# Nanobody variants against NDUFA2

The binder covers a patch of NADH dehydrogenase [ubiquinone] 1 alpha subcomplex subunit 2 (NDUFA2) where a helix lies alongside a β-strand, with both nonpolar and polar side chains on display. All structures and binding effects described here are computed, and none has been measured.

Target sequence: MAAAAVVRGIGSNLSKNLREIRLHLCQISAASQGTRDFIEQHYVTLKKANPQFPILIRECSGVQPVLWARYGFGKEHSVSLDNMSAEQVAKALETVVNAKP

Starting nanobody (VHH): EVQLVESGGGVVQPGRSLRLSCAASGFAFVFYLMHWVRQAPGKGLEWIGNIFSADIINYNPSLKSLVTISRDDSTNTLYLQMNSLRAEDTAIYYCARNGFFGSSTKVEEFASWGKGTLVTVSS

A model of the two together, with the target as the first chain:
């Protein structure tokens, strides 16, 4: 499924089980290319559909790309996005949105 | 505590198929990239592949035609299907969980490992 279709399927549902997401990535590395592409292509769509939901983006040299998911009651989980394509990043986000911790 | 327990190993004839299982507990399985790794007698560790979801699966190119990795998040179980087994596939097979900051392809950076299950391919 193309990343845009996955993002449309998520729609306004980021807050279903999640309280916050954070994307950590490297601004130049190949391992983070899919994560950078995902942000460039789909961040605005996600934010417009979820205007009150925190989406934090942190770029640092030399870091591996990671999706951090914060749920209620202080629970957090991380998902490695290492070497994922933008489509795979979208699918990883969908998995996290639908998971019940 | 994190536990990974492999099963399904044994003695099989060349040309046959075998499915290995890895039962996971002590962590939220659905959020983790999971790996299969093998070690033949007297050899180093060989990465077989990994899986995050049905849509996110990667294989060692030299083994891609011989193996299929799957997972069932409802039962916290990781699977390795091996087909057309050869004597050179004799090894201890391990499942492993990806490390907190580790590369998705560097076996020395994987965090939690099972004890392994022995597969012997012999006439």

Residues are numbered sequentially along each chain, with no antibody numbering scheme. Each step mutates the baseline, meaning the best design so far.

## 1. F31H

Binder F31, in CDR1, rests against target Y71, H77, V79, V96 and A99. With F31H in place, the binder is predicted to bind much more loosely. The variant cannot be placed reliably on the target, so its contacts are unknown. Histidine keeps a ring but is smaller and more polar, which probably suits this largely hydrophobic pocket poorly. F31 stays.

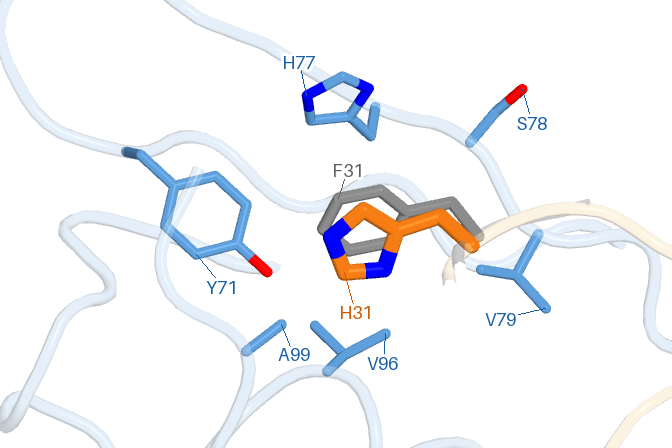
F31H, laid onto the baseline pose, with the old side chain in gray, the new one in orange and target Y71, H77, V79, V96 and A99 in blue. In every panel, a dashed line is a polar contact in that particular model; the text follows the consensus of the predictions, so the two can differ.

## 2. I56T

Binder I56, in CDR2, lies against target M84, Q88 and A92. As a result of I56T, predicted affinity decreases sharply, and no dependable binding mode emerges. Threonine keeps the branched shape but is shorter and carries a hydroxyl, so it likely covers the methionine and alanine less well. I56 is retained.

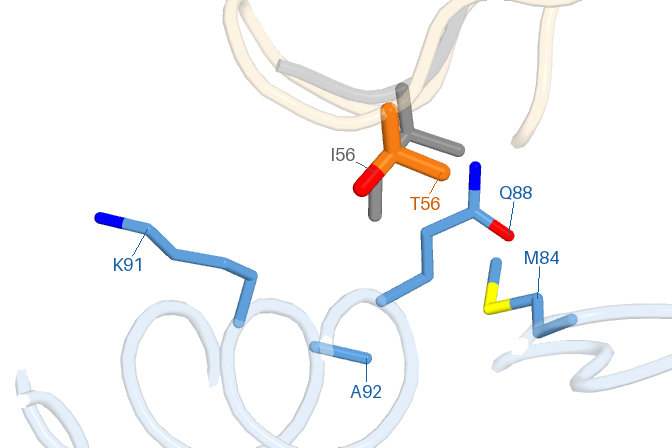
I56T beside target M84, Q88, K91 and A92.

## 3. D55G

Binder D55, also in CDR2, leans on target K91. Set against the baseline, the D55G variant is modelled as a roughly equivalent binder. The glycine only grazes target Q88 and K91, which suggests that the aspartate's contact adds little in this design. The mutation is not carried forward.

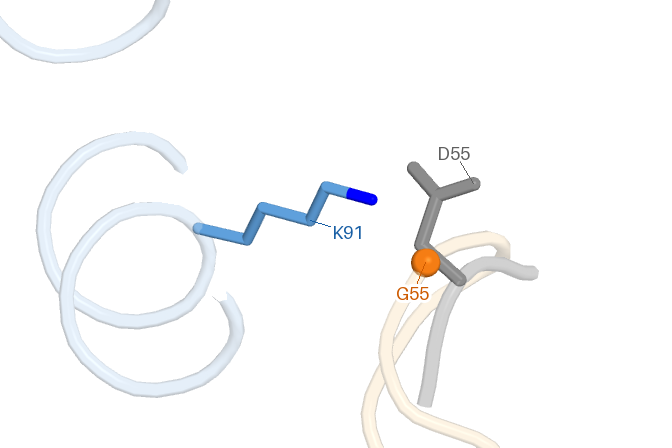
D55G next to target K91.

## 4. F31S

Serine replaces the binder ring that sits among target Y71, H77, V79, V96 and A99. With F31S, the binder is expected to hold the target far more loosely, and its position becomes uncertain. A small hydroxyl side chain would presumably leave most of the pocket empty. The baseline is unchanged.

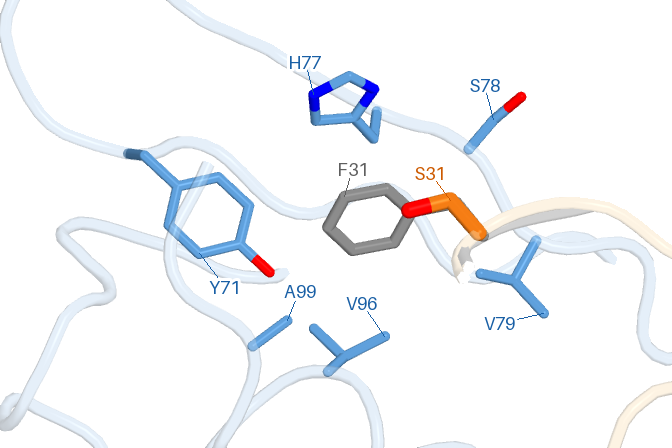
F31S, overlaid on the baseline pose, among target Y71, H77, V79, V96 and A99.

## 5. F31T

Threonine takes the place of binder F31, which reaches from target Y71 and H77 across to V96. Computed affinity falls steeply as a result, and there is no trustworthy complex to inspect. The methyl group that threonine adds over serine appears to be no substitute for a broad aromatic face. F31 is kept.

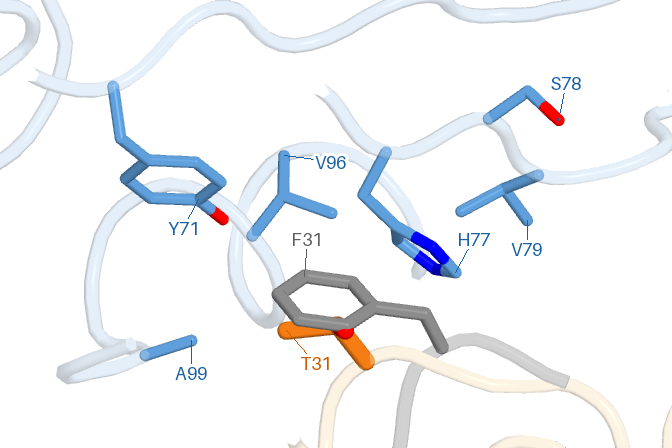
F31T with target Y71, H77, V79, V96 and A99.

## 6. V30S

Binder V30, in CDR1, only brushes target T95 and A99. The V30S variant is predicted to be a much weaker binder than the baseline, with no well-defined placement. Such light contacts do not explain a loss this large. Valine may help shape the loop that presents binder F31, and it stays.

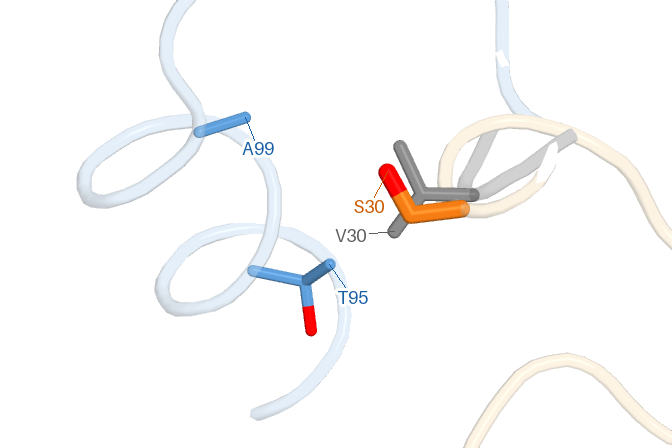
V30S near target T95 and A99.

## 7. F52H

Binder F52, in CDR2, presses on target V79 in the strand and A92 and T95 in the helix. Once histidine is substituted, modelled binding is much looser, and the new contacts cannot be assigned with confidence. Burying polar ring nitrogens against valine and alanine is probably costly, since neither side chain can hydrogen bond to them. The baseline keeps F52.

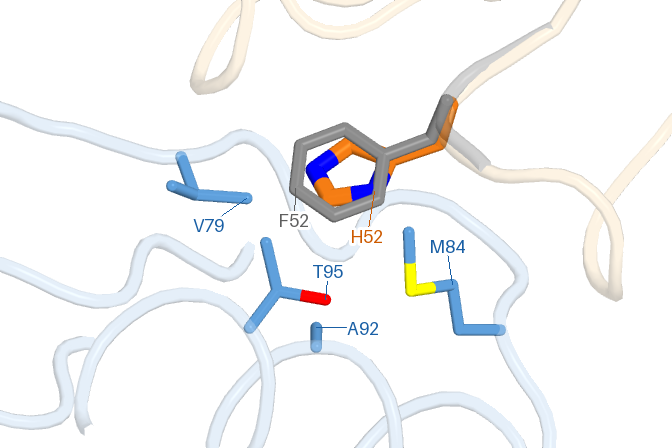
F52H, superimposed on the baseline pose, with target V79, M84, A92 and T95.

## 8. N98Y

Binder N98, in CDR3, makes glancing contact with target S80. N98Y lowers predicted affinity and leaves the binding geometry unresolved. The bulky tyrosine might crowd the base of the loop, though the contacts give no clear explanation. The mutation is dropped.

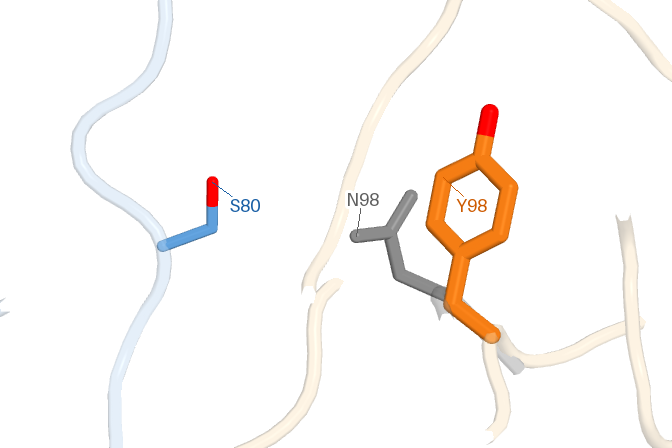
N98Y beside target S80.

## 9. F31R

This mutation puts a long, positively charged side chain where binder F31 meets target Y71, H77, V79, V96 and A99. Compared with the baseline, F31R is computed to be a far weaker binder, and it has no reliable fit to the target. Together with the histidine, serine and threonine results, this suggests that the pocket needs nonpolar bulk and that size alone is insufficient. The starting design remains the baseline.

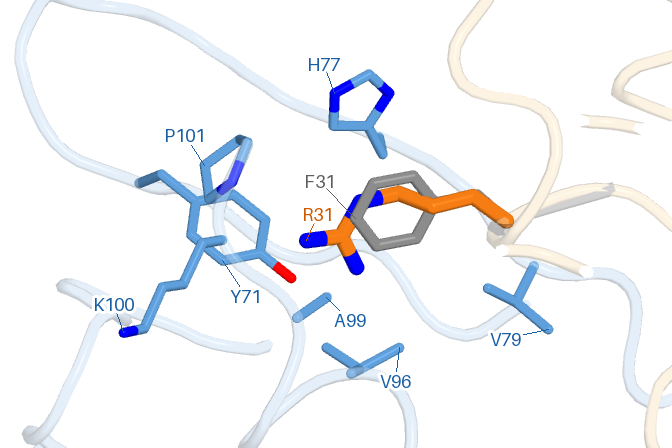
F31R, laid onto the baseline pose, with target Y71, H77, V79, V96, A99, K100 and P101.

## 10. F101G

Binder F101, in CDR3, has only marginal contact with target Q64. With F101G in place, the binder is predicted to bind much more tightly. Glycine likewise just skims Q64, so direct contacts do not account for the gain. Removing a large ring with little to rest on may let the loop settle better, helped by backbone angles that glycine adopts easily. F101G becomes the baseline.

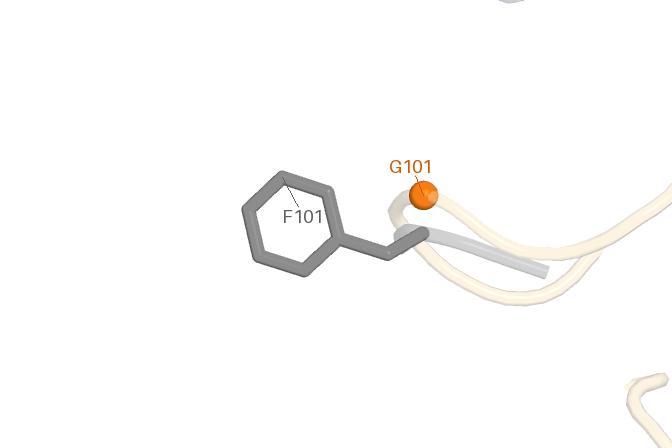
F101G, with no target residue near enough to be drawn.

## 11. F52Y

Tyrosine adds a hydroxyl to the binder ring that contacts target V79, A92 and T95. As a result of F52Y, expected affinity drops greatly, and no convincing complex is obtained. The hydroxyl may lack either room or a hydrogen-bond partner; like histidine, it brings polarity to a mostly nonpolar site. F52 stays.

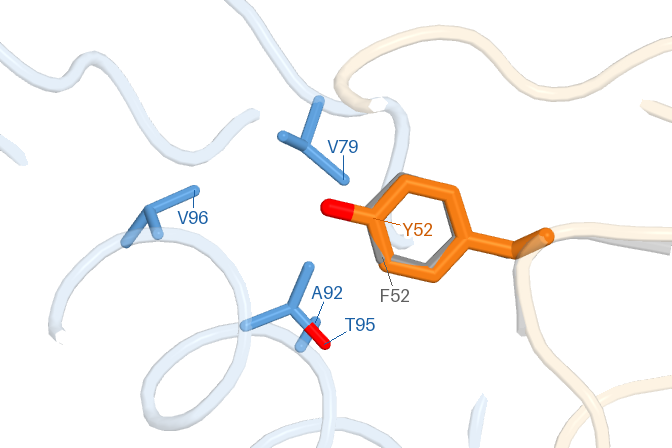
F52Y against target V79, A92, T95 and V96.

## 12. L33F

Binder L33, in CDR1, has no consistent contact with the target. Set against the baseline, the L33F variant is a stronger binder in the predictions. The new ring reaches target M84, and this aromatic contact with methionine plausibly contributes to the gain.

The interface also shifts elsewhere. Binder F100 now lies against target H77 and S78, and binder S103 hydrogen bonds to target S80. Meanwhile, binder F31 loses contact with target V79, and binder S104 gives up its hydrogen bonding to target D82. The benefit may reflect this whole rearrangement. L33F joins F101G in the baseline.

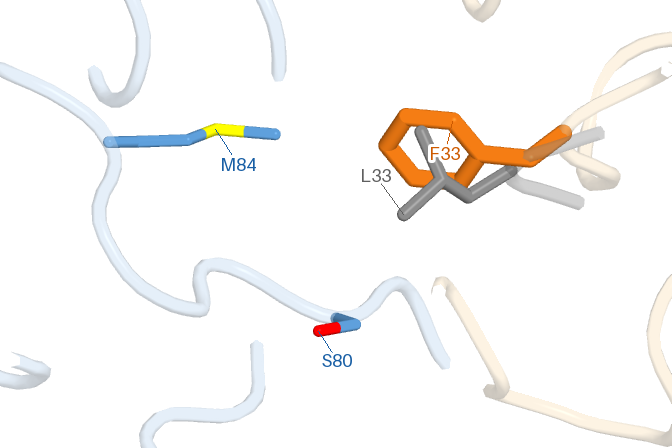
L33F with target S80 and M84.

## 13. F52L

Leucine, nonpolar but not aromatic, replaces binder F52 over target V79, A92 and T95. With F52L, the binder is modelled as binding far more loosely. Of those partners leucine keeps only V79, and binder F100 also comes away from target S78. Hydrophobicity alone seems insufficient without the reach to span strand and helix. The baseline is unchanged.

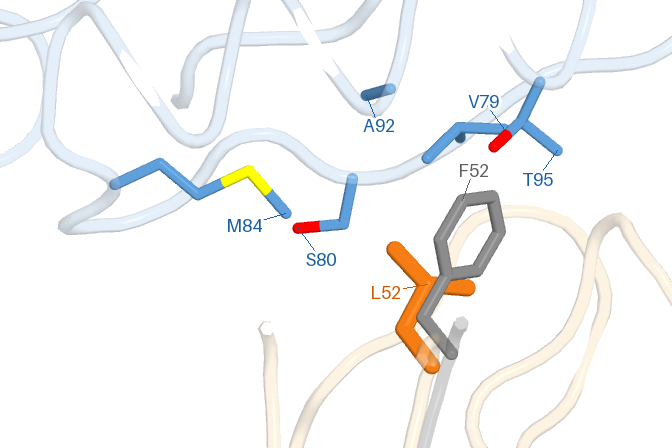
F52L among target V79, S80, M84, A92 and T95.

## 14. F100G/G102S

In CDR3, binder F100 rests on target W68, H77 and S78, while binder G102 lightly touches target S80. As a result of F100G/G102S, predicted affinity increases.

Neither new residue makes much contact: G100 grazes target S78, and S102 grazes target S80. Between them, however, binder G101 now hydrogen bonds through its backbone to target S78, including a main-chain to main-chain pairing. The loop probably lies closer to the strand, trading side-chain packing for backbone bonding. Since the mutations arrive together, neither can be credited alone. Both enter the baseline.

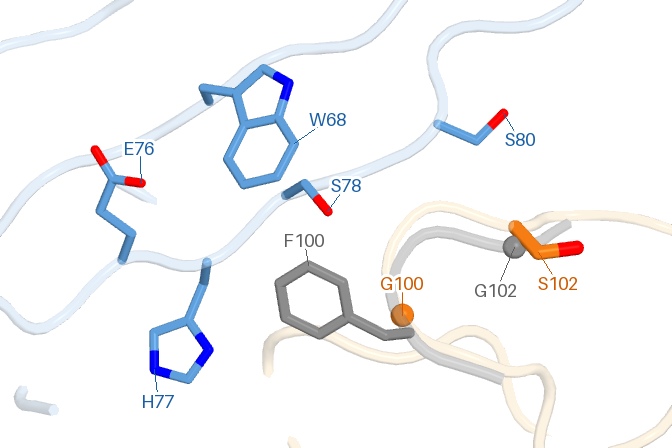
F100G/G102S alongside target W68, E76, H77, S78 and S80.

## 15. F52A

Alanine trims binder F52, which contacts target V79, A92 and T95, to a methyl group. Relative to the baseline, F52A is predicted to be a much weaker binder. Alanine makes no lasting target contact, binder I56 loses target A92, and binder G101 loses its main-chain pairing with target S78. These wider losses suggest that the ring also helps seat the rest of the interface. F52 is retained.

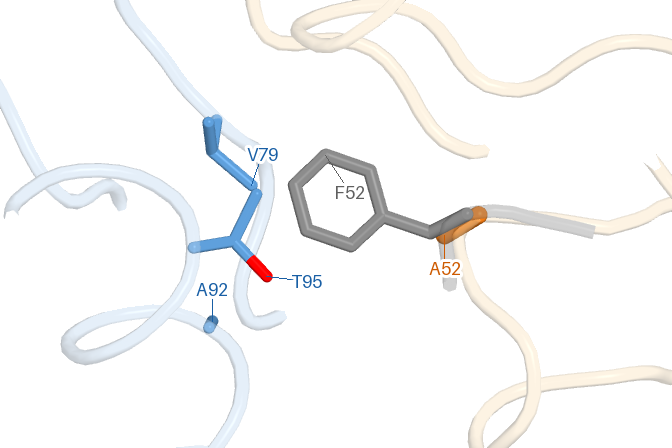
F52A facing target V79, A92 and T95.

## 16. G101Y/S103D

Binder G101 hydrogen bonds through its backbone to target S78, and binder S103 hydrogen bonds to target S80. With G101Y/S103D in place, computed binding is much looser.

Y101 lies against target H77 and S78 and hydrogen bonds to H77, but the backbone bonding to S78 is gone. D103 still hydrogen bonds to target S80 and rests against it, while bringing a negative charge close to target D82. Lost backbone pairing, charge repulsion or both could be responsible, and this step cannot separate them. Neither mutation is kept.

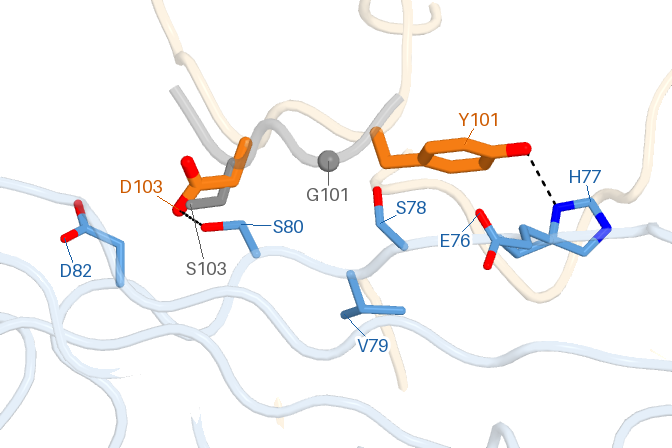
G101Y/S103D with target E76, H77, S78, V79, S80 and D82.

## The best design

The best design carries L33F/F100G/F101G/G102S and is predicted to bind far more strongly than the starting nanobody.

Final sequence: EVQLVESGGGVVQPGRSLRLSCAASGFAFVFYFMHWVRQAPGKGLEWIGNIFSADIINYNPSLKSLVTISRDDSTNTLYLQMNSLRAEDTAIYYCARNGGGSSSTKVEEFASWGKGTLVTVSS

Its interface is modelled with confidence. CDR1 and CDR2 supply the nonpolar packing, while CDR3 hydrogen bonds along the target strand.

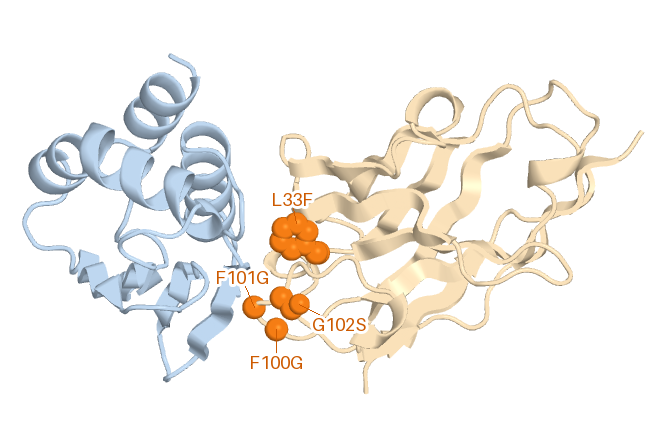
The whole final complex, with the target in pale blue, the binder in pale orange and side chains that differ from the start as orange spheres.

## What this target wants from a binder

The predictions favor large nonpolar side chains where the target's helix and strand meet. Binder F31 sits among target Y71, H77, V96 and A99, and binder F52 spans target V79, A92 and T95. Phenylalanine outperforms every alternative tried at both positions. Binder I56 covers target M84, Q88 and A92, and a phenylalanine at binder position 33 adds further contact with M84.

Along the strand, the predictions favor small CDR3 residues. Glycines at binder positions 100 and 101, followed by serines at 102 and 103, go with backbone pairing to target S78 and a hydrogen bond to target S80. Binder D55 forms a salt bridge with target K91 in the final model, although removing that side chain from the starting design has little predicted effect.

The predictions argue against polar, charged or small residues at binder position 31, and against a smaller side chain or more polar ring at 52. They also disfavor threonine at 56, serine at 30, tyrosine at 98 and an aromatic ring at 101. An acidic residue near target D82 is suspect as well, though it is tested only alongside another mutation.